Reading substitutions in a minibinder against a bacterial nucleotidyltransferase family protein

A phenylalanine on a helix near the start of the target chain stands out among the aliphatic and charged residues of this site. The target is a bacterial nucleotidyltransferase family protein, possibly a single domain of it, and the binder is a 90-residue minibinder that meets it with its second and third helices. Every structure and every verdict on binding here is computed, and none is measured.

Target sequence: MAYERLLQQGGERMLREASAYFAGEGRLHGALRRLVQRLDAEGIPYALLGGLALAEHGYPRLREDIDLLLAPSGLERFRQQLVGRGYRLALSGAEKTFRDTETGVRIEIVTAGEYPGDGLPKPVAFPDPTTPGVTVEIEGIRVVTLEKLIELKLASGMSASHRLRDLADVQDLIARLGLPLTLADRLDPSVQAAYRGLWEKAHAGRQVRNSQSSHRDT

Starting binder: SRAELRRLWRALPPADKRLLRRMAANFRRKERRLPRLSRPLFGGDDAAHRRFLRNLARAYDEHFVVLLEAYAARAAAARGEDDGDGRRRR

Each design is made from the incumbent, the best binder so far, and compared with it.

Problem: What does R22Y, in the binder's second helix, do to the starting design?

Solution: It is predicted to weaken binding greatly. Binder Arg22 lies against target Glu25 and forms a salt bridge with it, whereas tyrosine only grazes target Ala23. Losing the charge pair is the likely cost.

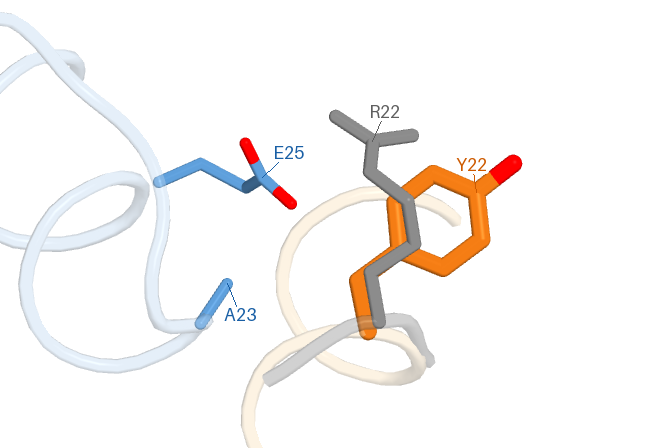
R22Y with target Ala23 and Glu25, showing the old side chain in gray, the new one in orange and target residues in blue. The close-ups each come from a single predicted structure, whose polar contacts are dashed; a bond that most other predictions lack is treated as absent in the text.

Problem: What if the charge is reversed, with R22E?

Solution: Predicted affinity falls steeply. The model finds no reliable pose, so there are no new contacts to read, but an acid facing target Glu25 would plausibly replace attraction with repulsion. The binder keeps Arg22.

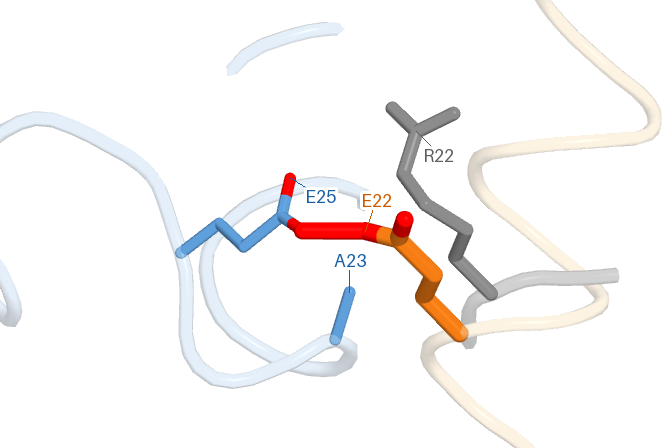
R22E with target Ala23 and Glu25.

Problem: One position along, how does M23Y fare?

Solution: This design is much less likely to bind, by the model. Binder Met23 touches target Phe22 and Ala23, while tyrosine keeps only Phe22. Binder Leu41 gains target Leu183, but binder Phe27 leaves target Phe22 and binder His63 loses its hydrogen bond to the target Pro60 backbone. The ring may be too bulky, displacing its neighbours.

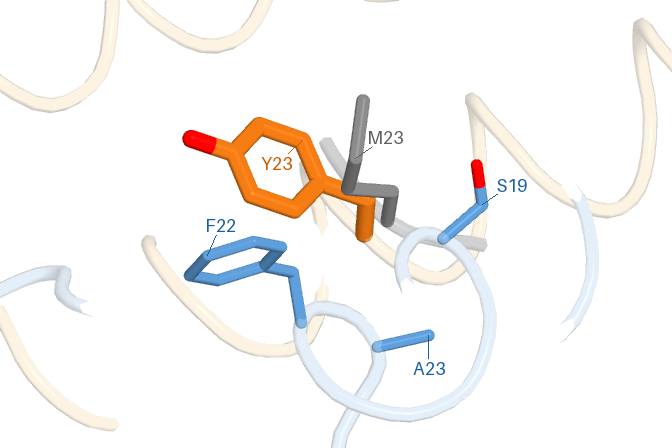
M23Y beside target Ser19, Phe22 and Ala23.

Problem: What follows from F42I, at the far end of the second helix?

Solution: The substitution is predicted to be very harmful. Isoleucine meets target Pro180 just as phenylalanine does, yet binder Ala59 loses its packing against target Pro60, and binder His63 its hydrogen bond there. Perhaps the smaller, branched side chain changes how the whole binder sits.

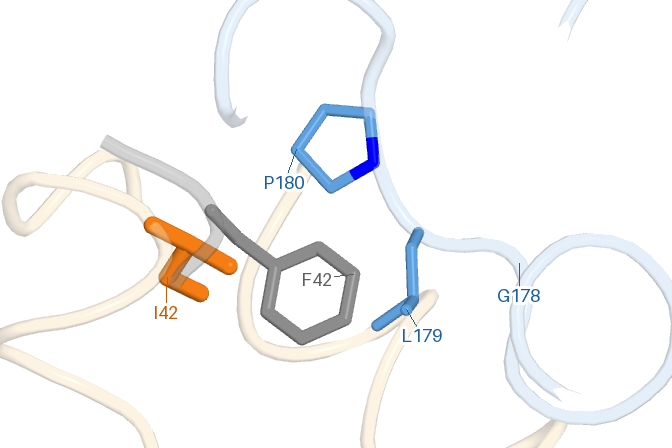
F42I with target Gly178, Leu179 and Pro180.

Problem: And an isoleucine nearby, with P40I?

Solution: Binding is predicted to be far weaker. The backbone of binder Pro40 hydrogen-bonds to target Arg186, and the variant cannot be placed with confidence. Proline's rigid ring may hold the backbone in the shape this bond needs.

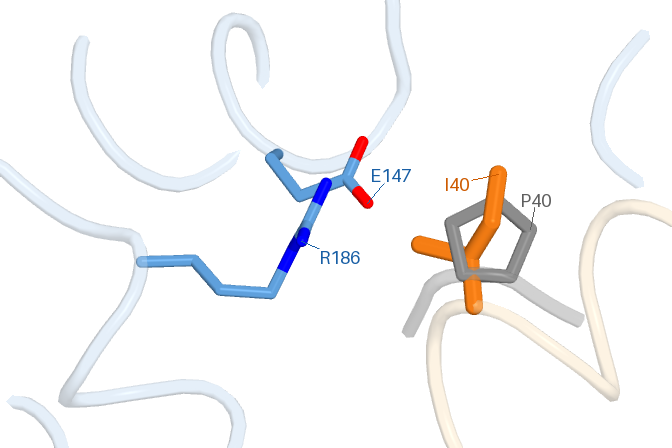
P40I near target Glu147 and Arg186.

Problem: Turning to the third helix, does A70V matter?

Solution: It is predicted to be harmless, with no gain. Alanine and valine both rest on target Leu15, so the extra carbons apparently add little. The incumbent stays.

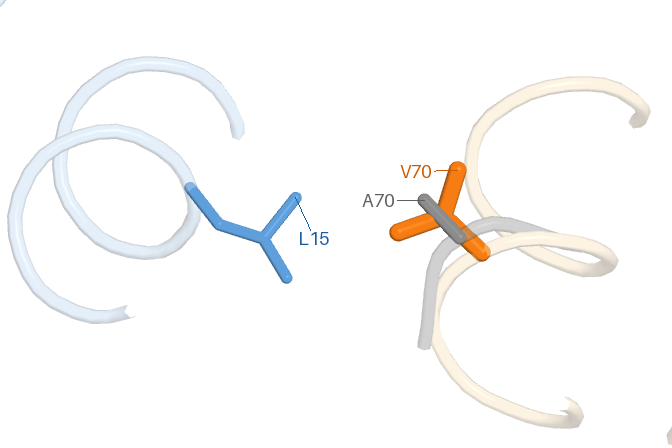
A70V beside target Leu15.

Problem: Back in the second helix, what does L34Y bring?

Solution: Predicted affinity is about level. Binder Leu34 only brushes target His57 and Gly58, while tyrosine packs against both and hydrogen-bonds to the Gly58 backbone. The added contacts do not explain the flat result, and leucine is retained.

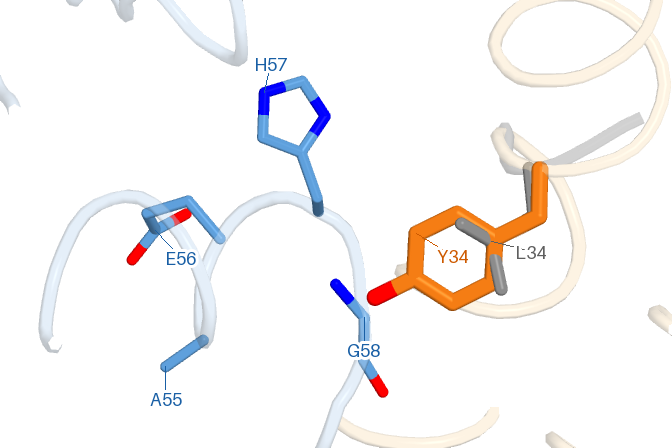
L34Y with target Ala55, Glu56, His57 and Gly58.

Problem: How does binder position 42 respond to F42W?

Solution: By the model, the design is about as likely to bind as the incumbent, which remains. Tryptophan keeps target Pro180 and adds Leu179. Set beside isoleucine, this suggests that the target's proline suits a flat aromatic face, of either size.

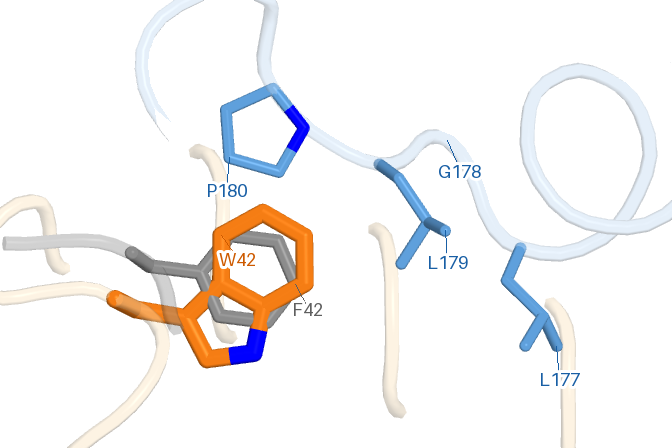
F42W with target Leu177, Gly178, Leu179 and Pro180.

Problem: What happens with Y60L, in the third helix?

Solution: Predicted affinity falls. Binder Tyr60 lies against target Gly58 and Pro60 and hydrogen-bonds to the Gly58 backbone. Leucine, which has no hydroxyl, retains only Pro60, and binder His63 also loses its bond to that proline's backbone.

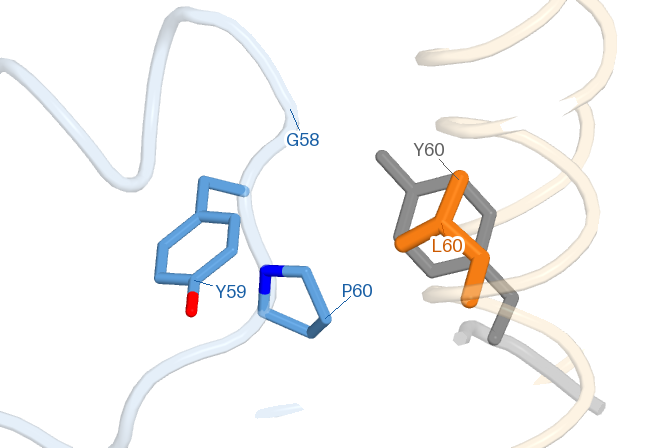
Y60L beside target Gly58, Tyr59 and Pro60.

Problem: And with a much smaller side chain, Y60A?

Solution: This too is predicted to weaken binding. Alanine scarcely reaches target Pro60, although binder Leu37 and Leu41 pick up target Val136 and Leu183, respectively. Both replacements give up the contacts with target Gly58, a plausible shared cause.

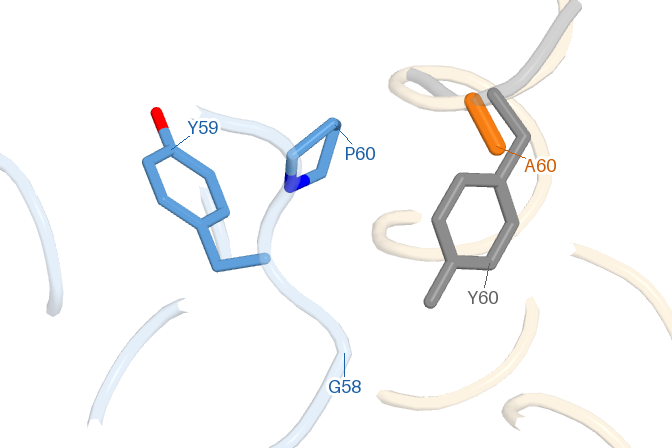
Y60A beside target Gly58, Tyr59 and Pro60.

Problem: What is the effect of F27V, midway along the second helix?

Solution: The model makes this design far less likely to bind. Binder Phe27 meets the ring of target Phe22, while the shorter valine finds no lasting partner. That loss may contribute, though one substitution cannot establish the cause.

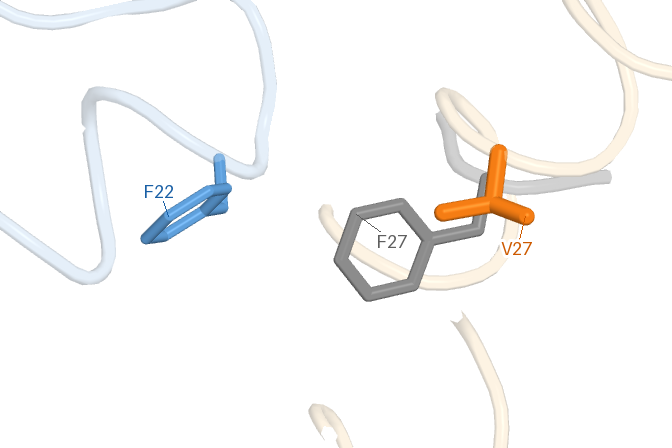
F27V with target Phe22.

Problem: Next door, what comes of N26L?

Solution: A large drop in predicted affinity follows. Binder Asn26 touches target Ala23 and hydrogen-bonds to the backbone of target Phe22. Leucine is similar in size and keeps the Ala23 contact, but its side chain cannot make that bond, which points to the amide as the useful part.

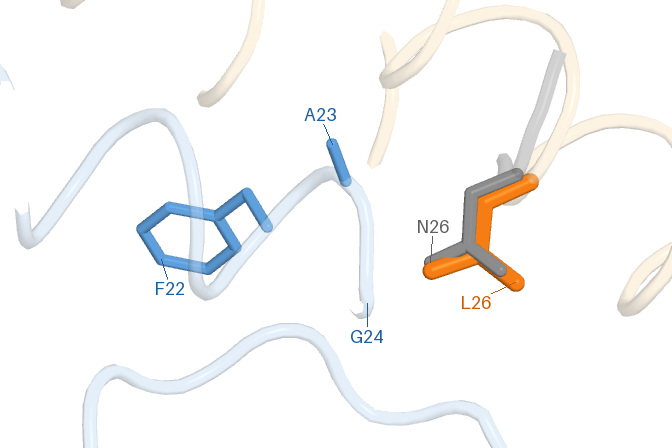
N26L near target Phe22, Ala23 and Gly24.

Problem: Returning to binder position 23, how does M23V compare?

Solution: It is predicted to strengthen binding. Valine keeps methionine's contacts with target Phe22 and Ala23 and adds Ser19, while binder Leu37 gains target Val136. Given the tyrosine result, a compact hydrophobic group seems to fit best against this target helix. M23V is carried forward in a new incumbent.

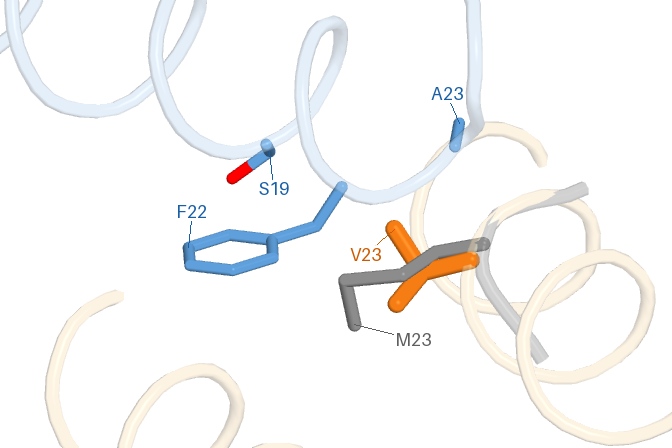
M23V with target Ser19, Phe22 and Ala23.

Problem: On that background, what does L56F do in the third helix?

Solution: Predicted binding hardly moves. Binder Leu56 now touches target Gly58 and Leu177, and phenylalanine adds target Tyr59. Meanwhile binder Arg33 loses its salt bridge to target Glu56, so gain and loss may cancel. The substitution is not kept.

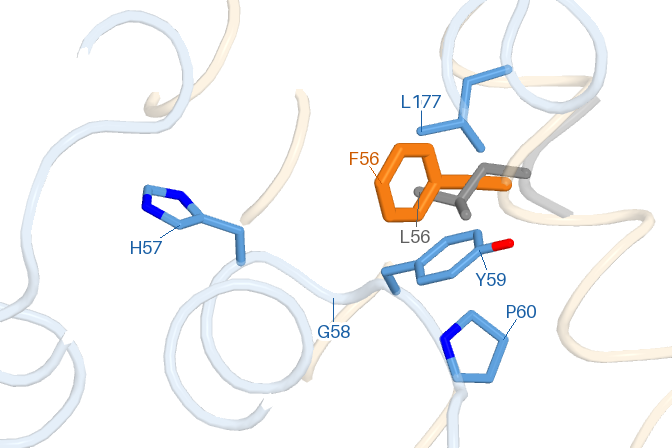
L56F with target His57, Gly58, Tyr59, Pro60 and Leu177.

Problem: What about a small polar residue there, L56S?

Solution: Predicted affinity rises. Serine gives up target Leu177 but stays against Gly58 and hydrogen-bonds to its backbone. Because glycine has no side chain, its backbone is accessible to a short hydroxyl group, which may explain the gain.

The surroundings shift as well. Binder Lys30 gains a salt bridge to target Glu56, and binder Leu34 settles against target His57 and Gly58. Binder Arg33 loses its bond to the target Glu56 backbone, and binder Tyr60 lets go of target Gly58, so serine appears to take over that role. The incumbent becomes M23V/L56S.

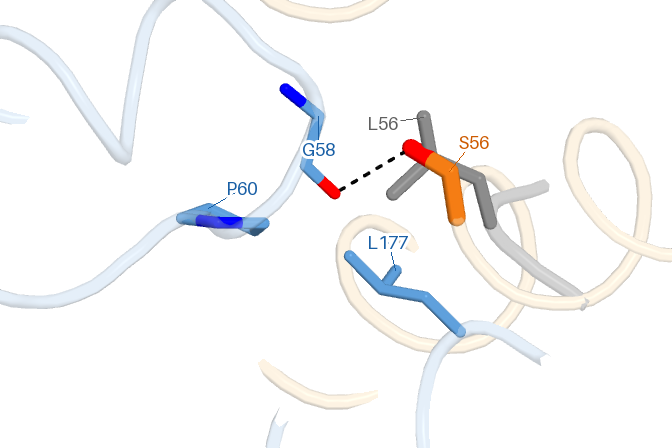
L56S beside target Gly58, Pro60 and Leu177.

Problem: Further along the third helix, how does H63M fare?

Solution: The change is predicted to be neutral. Like binder His63, methionine touches target Phe22, but it loses both the packing and the backbone hydrogen bond at target Pro60. Binder Tyr60 regains contact with target Gly58, perhaps compensating. Histidine stays.

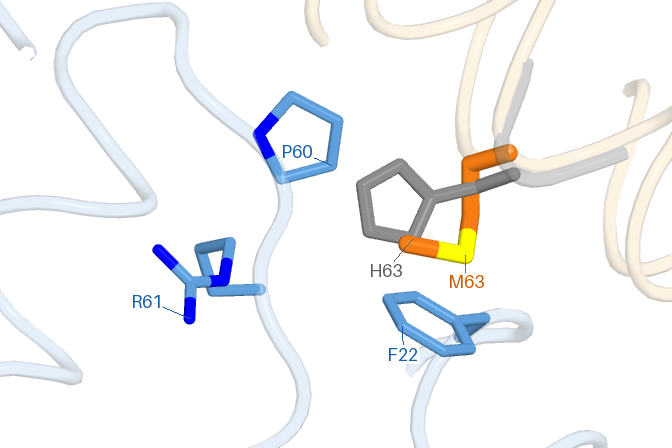
H63M with target Phe22, Pro60 and Arg61.

Problem: What does F27Q do to this incumbent?

Solution: It leaves predicted affinity about the same, and is not adopted. Glutamine loses the contact with target Phe22 and makes no stable replacement. Elsewhere, binder Leu67 gains target Ser19 and binder Arg74 loses target Leu15. Valine loses the same ring contact at great cost, so that contact alone cannot explain both outcomes. Glutamine's greater liking for helices may matter, or the M23V/L56S background may be more forgiving; these designs cannot separate the two.

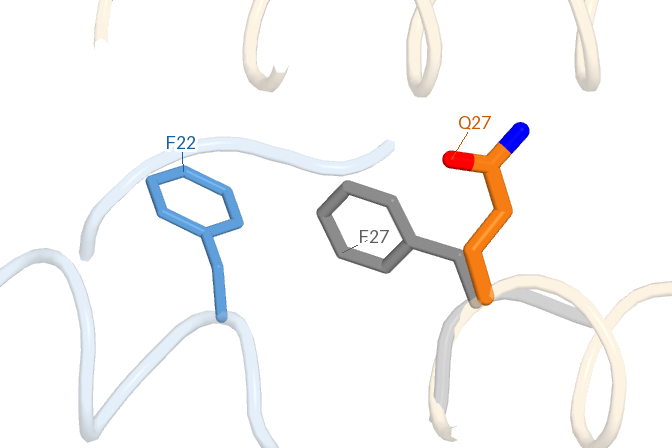
F27Q with target Phe22.

The best design overall is M23V/L56S. Its modelled interface is confident, and it is predicted to be far more likely to bind than the start.

Final binder: SRAELRRLWRALPPADKRLLRRVAANFRRKERRLPRLSRPLFGGDDAAHRRFLRNSARAYDEHFVVLLEAYAARAAAARGEDDGDGRRRR

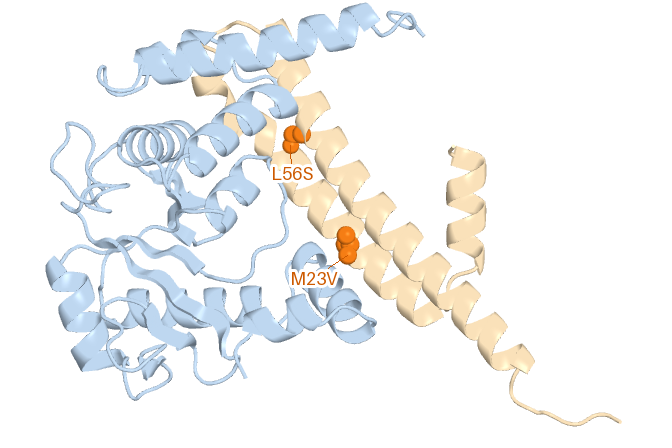
The whole final complex, with the target in pale blue, the binder in pale orange and the side chains changed by M23V/L56S as orange spheres.

What, then, does this target want? Around its Phe22 helix, the predictions favor a compact hydrophobic residue at binder position 23, an asparagine at 26 to bond to the backbone, and an arginine at 22 to pair with target Glu25. At the target's Gly58 to Pro60 loop, they favor a small hydrogen-bonding side chain at binder position 56 and a tyrosine at 60, which in the final complex rests on target Pro60 and bonds to the target Ala55 backbone. Toward target Arg186 and Pro180, they favor proline at binder position 40 and an aromatic ring at 42.

Extra bulk at binder positions 34, 42, 56 and 70 brings no predicted benefit, and position 63 tolerates methionine. The predictions argue against removing the positive charge at 22, putting a large ring at 23, or placing the aliphatic residues tried here at 26, 27, 40, 42 and 60.